Scientist: The target is large ribosomal subunit protein uL29 from Candidatus Doudnabacteria: MATEFYQSVELRTKTPEQLQRILSERQEKYRHLRFKVSSREVKNHRELRYMRREIARIQTTLNQKRAGAQPAADATK

The starting binder is a nanobody, numbered sequentially along its chain: QVQLQESGGGLVQAGGSLRLSCAASGSSVSEYLTTWYRQAPGKQREWVATMFILGFENYASSVEGRFTLSRDNAKNTVYLQMNSLKPEDTAVYYCNLGDDDEDYWGQGTQVTVSS

Predicted starting complex, target first:
């Protein structure tokens, strides 16, 4: 459990509003860091890789919470 | 060669506060992910919090709202402000600086929270 980035278990404790706020911030930071790495201002590719994975986990968790808040009809087809 | 020294641990009553420091030499803290871990006797090392290169922060659920990271680039130091401490926070706290190639560790600082 040596994690520097939010994992799904931590993300599930957050509200959809908190998740959306974190997601927007991470997407902006990811684009900024990607630019700095491509321009060689920063060399730390580990952070980019982990940020991309964290963003994907936040998106998944947010989608799951919003689906769970919808009527079961969506889950039923 | 990067070297780290943690400090600021001690004995504190529940509800109290401590500020841990992770002072680096040999390179700038701003070029690394800085992570705090903690380990209580007989338990696995637990992630506590991470300061990213761009300065945003992640916290473990068990400490969110009570612990706060900050970074002072002039002193080449990352801080962990620990408020509302609980006996469950008792552990040796370790600082890690990491990049693509290397992880650097300090020796740890003991935090003991009495009830």
């Amino acid at each position: 459990m040596a994690t520097e980035f939010y994992q799904s278990v931590e993300l599930r404790t957050k509200t959809p509003e908190q998740l959306q706020r974190i997601l927007s911030e991470r997407q902006e930071k990811y684009r900024h860091l990607r630019f700095k790495v491509s321009s060689r201002e920063v060399k730390n590719h580990r952070e980019l890789r982990y940020m991309r994975r964290e963003i994907a986990r936040i998106q998944t968790t947010l989608n799951q919470k919003r689906a769970g808040a919808q009527p079961a009809a969506d889950a039923t087809k | 060669q990067v070297q780290l020294q943690e400090s600021g641990g001690g004995l504190v009553q529940a509800g109290g506060s401590l500020r841990l420091s992770c002072a680096a030499s040999g390179s700038s803290v701003s070029e690394y992910l800085t992570t705090w871990y903690r380990q209580a006797p007989g338990k696995q090392r637990e992630w506590v919090a991470t300061m990213f290169i761009l300065g945003f922060e992640n916290y473990a659920s068990s400490v969110e709202g009570r612990f706060t990271l900050s970074r002072d680039n002039a002193k080449n130091t990352v801080y962990l402000q620990m408020n509302s401490l609980k006996p469950e926070d008792t552990a040796v706290y370790y600082c890690n600086l990491g990049d693509d190639d290397e992880d650097y560790w300090g020796q740890g600082t003991q935090v003991t929270v009495s009830s």

Where does it sit?

Colleague: Across the target's N-terminal stretch around E4, F5 and Y6, a helix bearing R26 and K29, and a loop running into another helix, from V42 to E54. The nanobody's CDR2 supplies much of the contact. All structures and binding effects here are computed, not measured.

Scientist: What happens with L54T and Y59D in CDR2, plus G98Y in CDR3?

Colleague: That candidate comes out behind in the prediction. Binder L54 lies against target K29, H32, L33 and K36, while the other two positions hardly reach the target. Threonine offers less nonpolar surface, but with three substitutions and no reliable pose, the cause stays open.

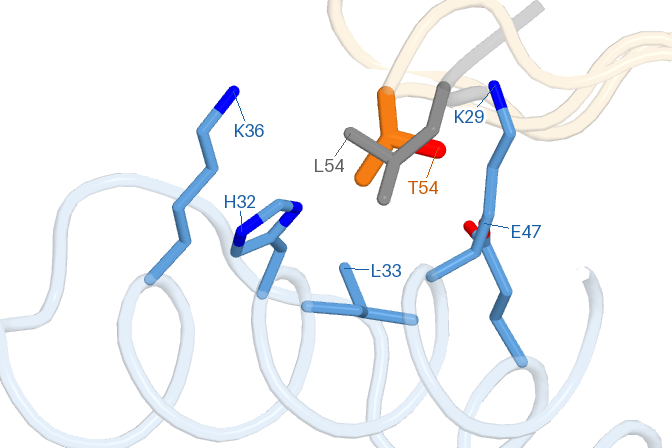
L54T near target K29, H32, L33 and K36, with the old side chain gray, the new one orange and target residues blue. Dashes in these pictures mark polar contacts in a single prediction; the text follows the consensus of the predictions, so the two can differ.

Scientist: And I53V in CDR2 with D100N in CDR3?

Colleague: Predicted binding is weaker. Binder I53 rests on target V42, N44 and E47, and D100 hydrogen-bonds to target H45 and the backbone of H45 and R46. Shortening one or neutralizing the other could cost something, but the candidate's placement is too uncertain to tell.

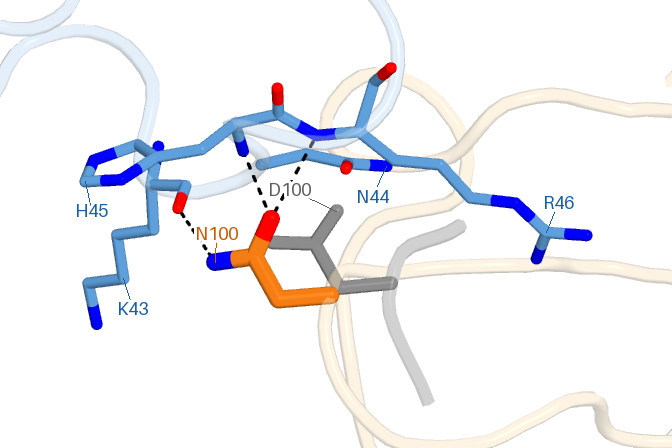
D100N beside target K43, N44, H45 and R46.

Scientist: Suppose T35I, in CDR1, joins that pair.

Colleague: The trio is computed to be unfavorable against the start. Binder T35 touches target E4, and isoleucine removes a hydroxyl near that acid. No dependable pose emerges, and the pair already trails without it.

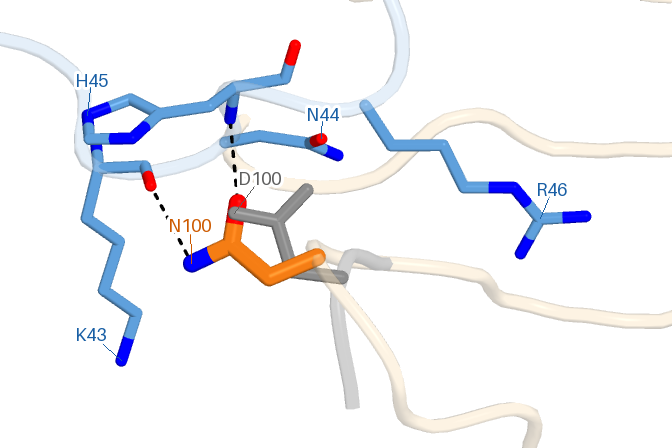
D100N with target K43, N44, H45 and R46 around it.

Scientist: How about S28T, E31D and L33K, all in CDR1?

Colleague: They come out behind in the prediction. Binder S28 has no lasting contact, E31 grazes target N44, and L33 sits on target F5 and E47. Lysine puts a charge beside that aromatic ring, though without a trustworthy pose I can't single it out.

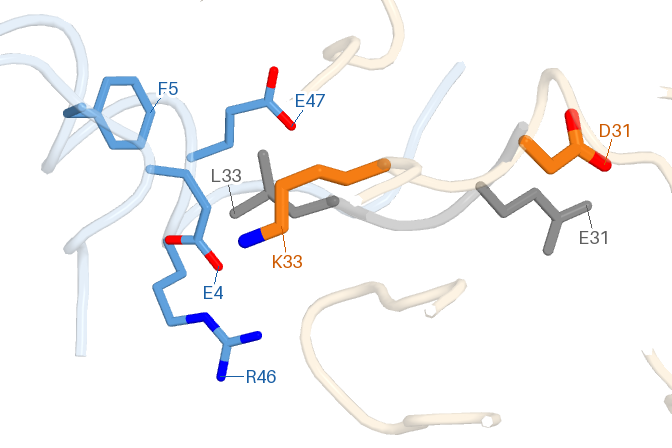
L33K and E31D, shown with target E4, F5, R46 and E47.

Scientist: What does L33Q do alone?

Colleague: Predicted binding is about the same. Polar glutamine replaces the leucine touching target F5 and E47, but its own contacts are unresolved. The starting sequence remains the working design.

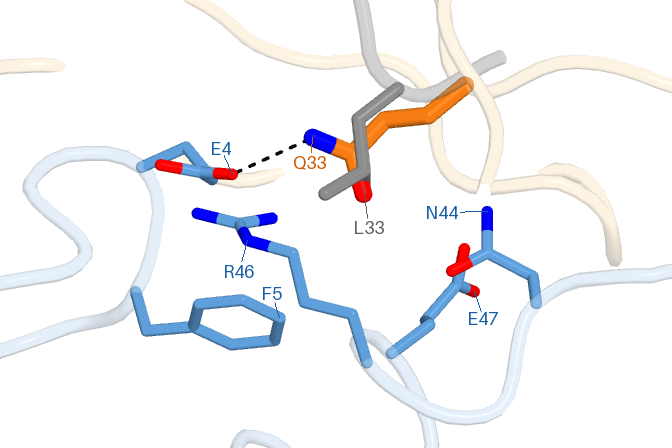
L33Q near target E4, F5 and E47.

Scientist: Take I53T, F56Y and Y59M, all in CDR2.

Colleague: This candidate comes out ahead in the prediction and becomes the working design. Binder T53 gives up isoleucine's packing on target V42 and N44, but hydrogen-bonds to target E47, a natural partner for a hydroxyl. Y56 keeps phenylalanine's contacts with target R26, K29 and M51, and M59 makes a backbone hydrogen bond to target Y6. Binder D103 loses its salt bridge with target R46. The gain belongs to the three substitutions jointly.

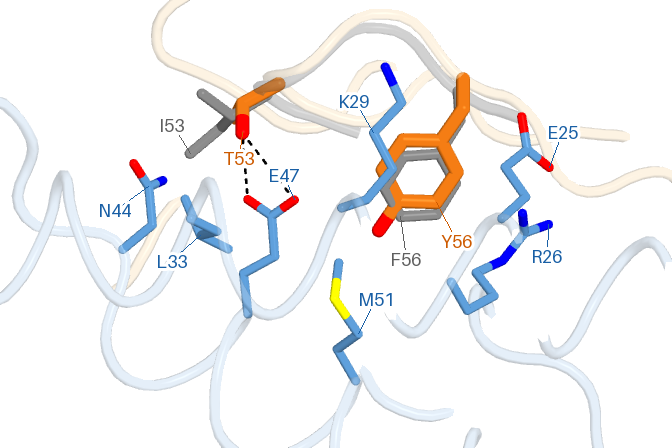
F56Y and I53T among target R26, K29, N44, E47 and M51.

Scientist: What about G98T and D99N in CDR3?

Colleague: Predicted binding is much stronger, and both carry forward. Neither residue does more than brush the target, before or after. Their neighbor D100, however, gains a backbone hydrogen bond and packing with target K43, and a hydrogen bond to target H45, while binder T35 and Y37 let go of target E4. My inference is that replacing a flexible glycine and removing a charge settles the loop into a better position.

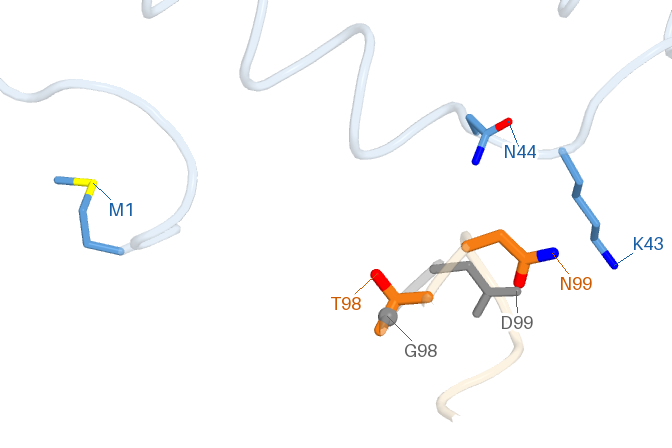
D99N and G98T near target K43 and N44.

Scientist: How does F52Y in CDR2 fare?

Colleague: It is computed to be strongly unfavorable. Binder F52 nestles against target E4, F5 and E47. Tyrosine keeps the last two and trades packing on E4 for a hydrogen bond to its backbone. Perhaps the hydroxyl crowds a snug site, or costs more to bury than the bond repays.

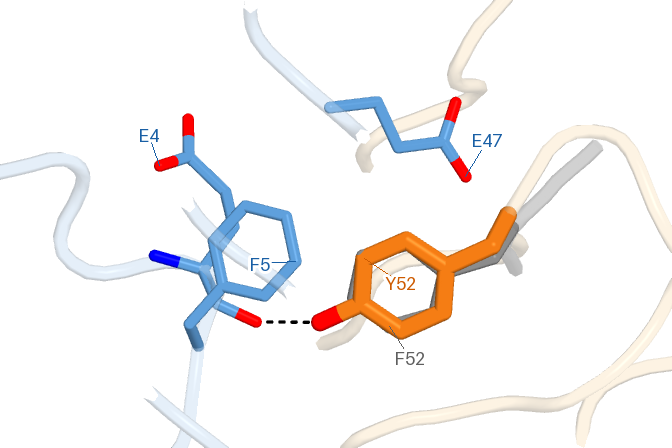
F52Y against target E4, F5 and E47.

Scientist: And L33Q on the current working design?

Colleague: Here it comes out ahead in the prediction and is kept. Like leucine, glutamine leans on target E47, but its amide also hydrogen-bonds to target E4. Nearby, binder T53 shifts its packing from target E47 to N44. This same substitution makes no real difference on the starting sequence, so its value seems to depend on the surrounding residues.

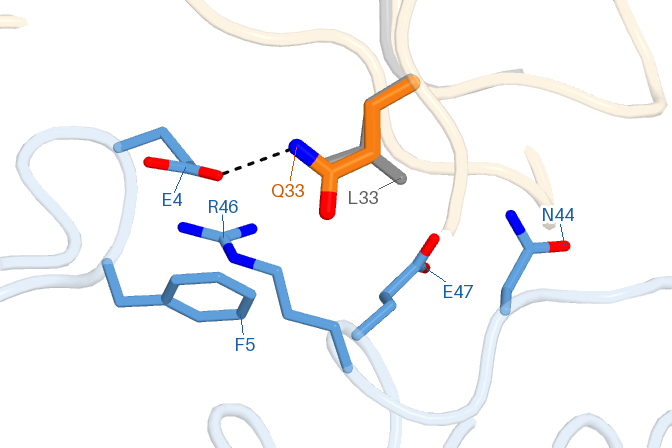
L33Q with target E4, F5, N44 and E47.

Scientist: What of Q33W, together with T98H and E102Q in CDR3?

Colleague: Predicted binding is much weaker. Tryptophan spreads over target E4, F5, E47 and Y50 and hydrogen-bonds to E47, but glutamine's bond to E4 is gone. Binder H98 only skims target E4, Q102 loses glutamate's salt bridge with target K43, and T53 loses contacts with target N44 and E47. A bulky ring may displace its neighbors, though any of the three could be responsible.

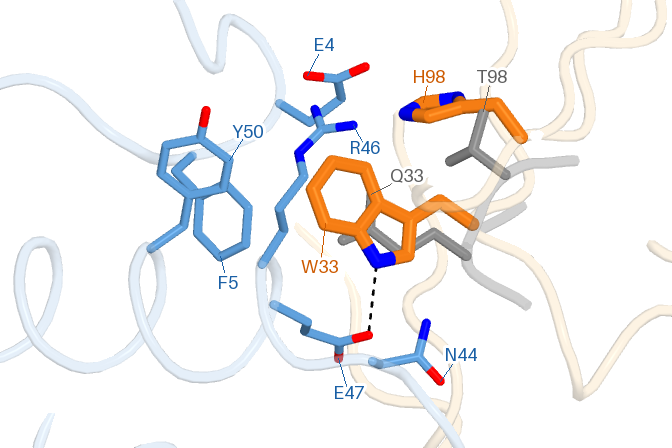
Q33W and T98H near target E4, F5, N44, E47 and Y50.

Scientist: What if the substitution is F52L?

Colleague: That comes out far behind in the prediction. Leucine still touches target F5 and E47 but no longer E4, and binder Q33 loses its hydrogen bond to E4 too. Taken with tyrosine, this suggests the site suits a flat aromatic ring with no polar tip.

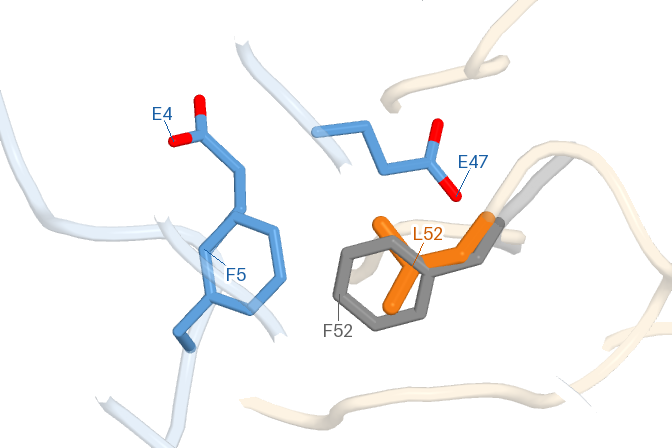
F52L beside target E4, F5 and E47.

Scientist: How do N58I in CDR2 and D100Q in CDR3 do?

Colleague: They are computed to be very unfavorable. Binder N58 hydrogen-bonds to target R26, E54 and the E4 backbone, which isoleucine's side chain cannot do. D100 grips target K43 through R46, and glutamine is longer and uncharged. The candidate has no credible pose, so either disruption may matter.

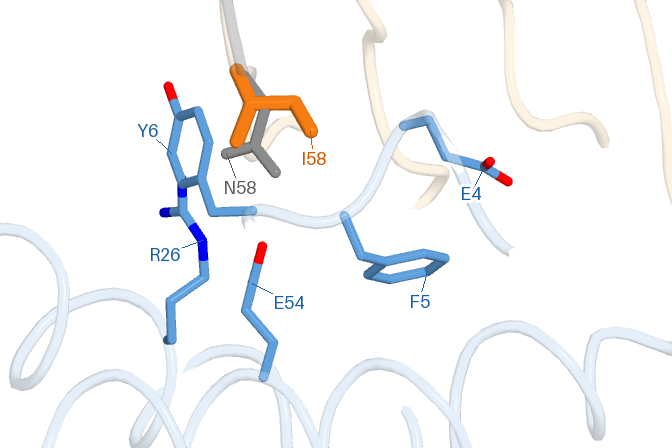
N58I, laid onto the earlier design's pose, near target E4, Y6, R26 and E54.

Scientist: And T50L in CDR2?

Colleague: Predicted binding is far weaker. Both residues touch target E4, but with leucine, binder Q33 loses its contacts with target E4 and E47, and F52 slips off E4. The larger side chain probably pushes this cluster apart.

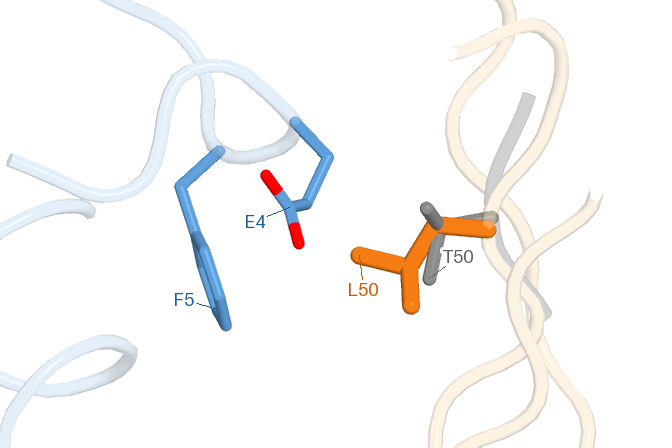
T50L next to target E4 and F5.

Scientist: What does L54P do?

Colleague: It is computed to be favorable and joins the working design. Proline keeps leucine's packing on target K29 and L33, gives up H32 and K36, and adds M51 and a backbone hydrogen bond to K29. Its compact nonpolar ring may fit this helix face while stiffening the CDR2 turn.

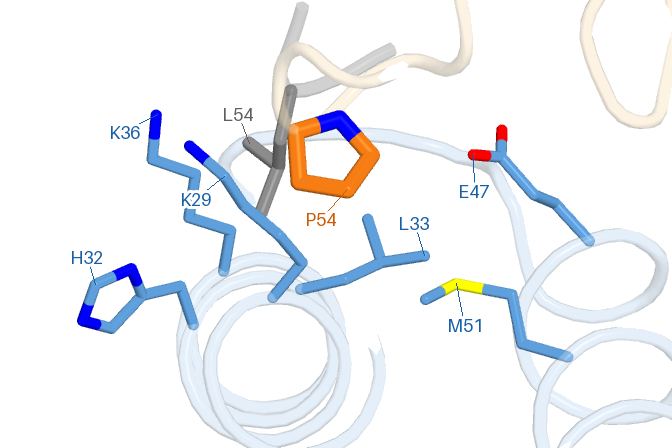
L54P among target K29, H32, L33, K36 and M51.

Scientist: How about E31Y?

Colleague: It falls far behind in the prediction. Binder E31 now rests on target V42, and tyrosine swaps its charge for a large ring. With no convincing pose, the contacts don't explain so large a drop.

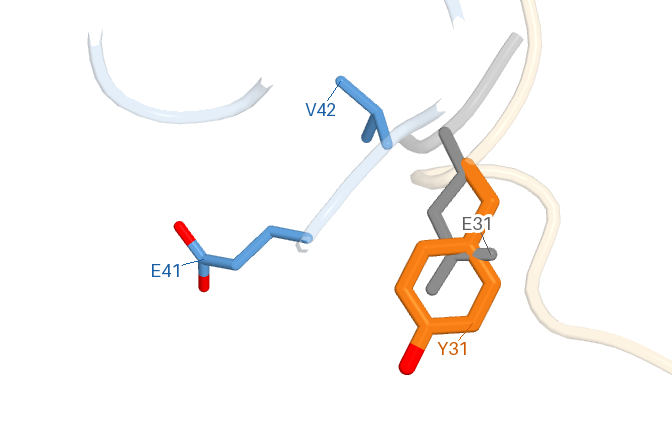
E31Y near target E41 and V42.

Scientist: And Q33K?

Colleague: Predicted binding is weaker. Lysine stays against target E47 and replaces glutamine's hydrogen bond to target E4 with a salt bridge. Binder T35 and T50 also gain bonds to E4, but M59 loses its backbone bond to target Y6. Possibly the target's N-terminal stretch shifts, or the charge is costly to bury.

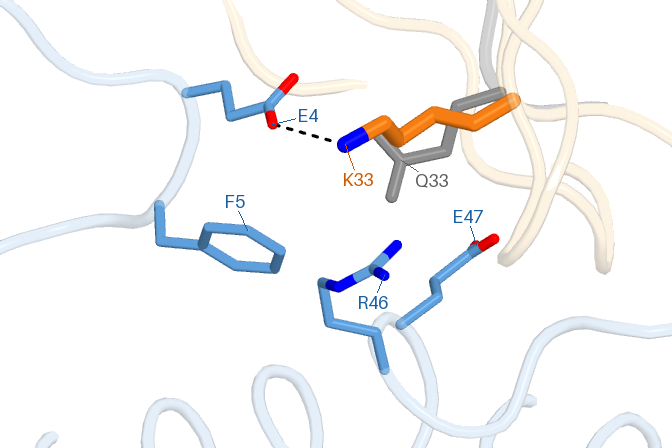
Q33K with target E4, F5, R46 and E47.

Scientist: What happens on reverting with Y56F?

Colleague: Predicted binding is essentially unchanged, and the working design keeps tyrosine. Either ring lies against target R26, K29 and M51, so the hydroxyl appears dispensable here.

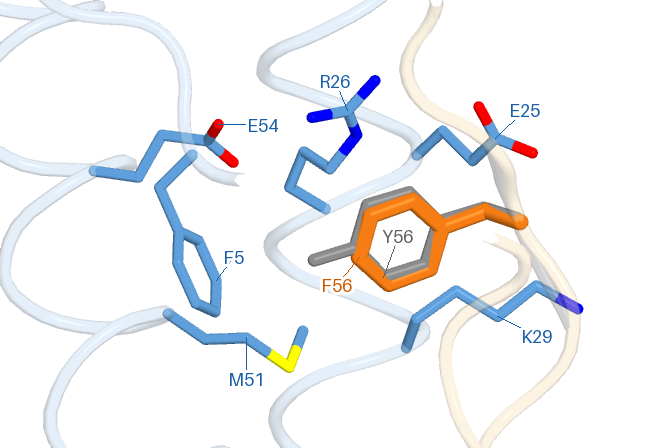
Y56F against target R26, K29 and M51.

Scientist: And G55R with Y56H, in CDR2?

Colleague: The pair is computed to be highly unfavorable. Binder G55 just brushes target K29, so arginine would bring bulk and like charge near that lysine. Histidine offers target R26, K29 and M51 a smaller, more polar ring. The pose is uncertain, and the two effects can't be separated.

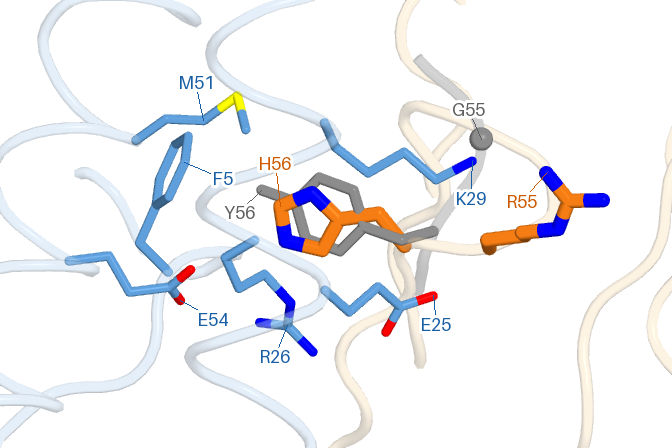
Y56H and G55R, laid onto the earlier design's pose, near target R26, K29 and M51.

Scientist: What about N58T?

Colleague: It comes out far behind in the prediction, with no reliable pose. Asparagine's amide both donates and accepts hydrogen bonds, linking target R26, E54 and the E4 backbone while lying against Y6. Threonine is polar too, but probably too short to span them.

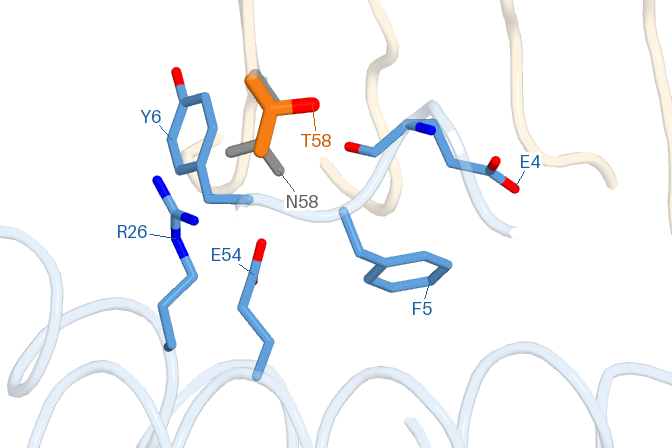
N58T, laid onto the earlier design's pose, near target E4, Y6, R26 and E54.

Scientist: Which design is best overall?

Colleague: The one carrying L33Q, I53T, L54P, F56Y, Y59M, G98T and D99N. Its predicted binding is far stronger than the start's, and its interface is confidently modelled: QVQLQESGGGLVQAGGSLRLSCAASGSSVSEYQTTWYRQAPGKQREWVATMFTPGYENMASSVEGRFTLSRDNAKNTVYLQMNSLKPEDTAVYYCNLTNDDEDYWGQGTQVTVSS

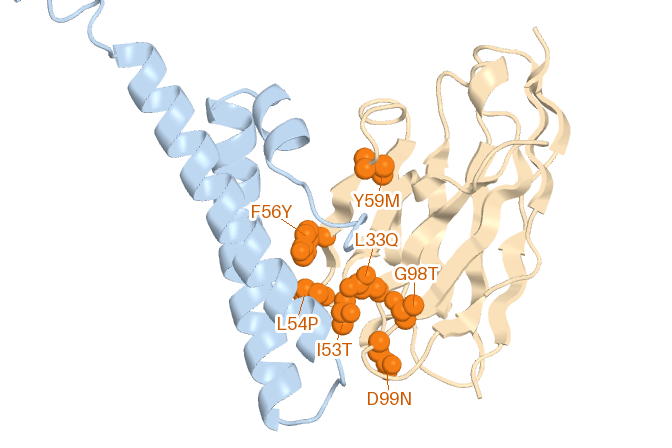
The whole final complex, with the target pale blue, the binder pale orange and side chains that differ from the start as orange spheres.

Scientist: So what does this target want from a binder?

Colleague: Around target E4, F5 and E47, the predictions favor phenylalanine at binder position 52, a small threonine at 50 and a neutral glutamine at 33. Along the target's R26 and K29 helix, they favor proline at binder 54, phenylalanine or tyrosine at 56, and asparagine at 58, which also reaches target E4 and E54. Binder T53 bonds to target E47, and D100 holds target K43 through R46, apparently helped by T98 and N99, though none of those four is changed alone.

The predictions disfavor leucine at binder 50, tyrosine or leucine at 52, threonine at 58, tyrosine at 31 and lysine at 33. An added hydrogen bond or salt bridge is no guarantee, so the choices they favor are side chains that fit while leaving neighboring contacts intact.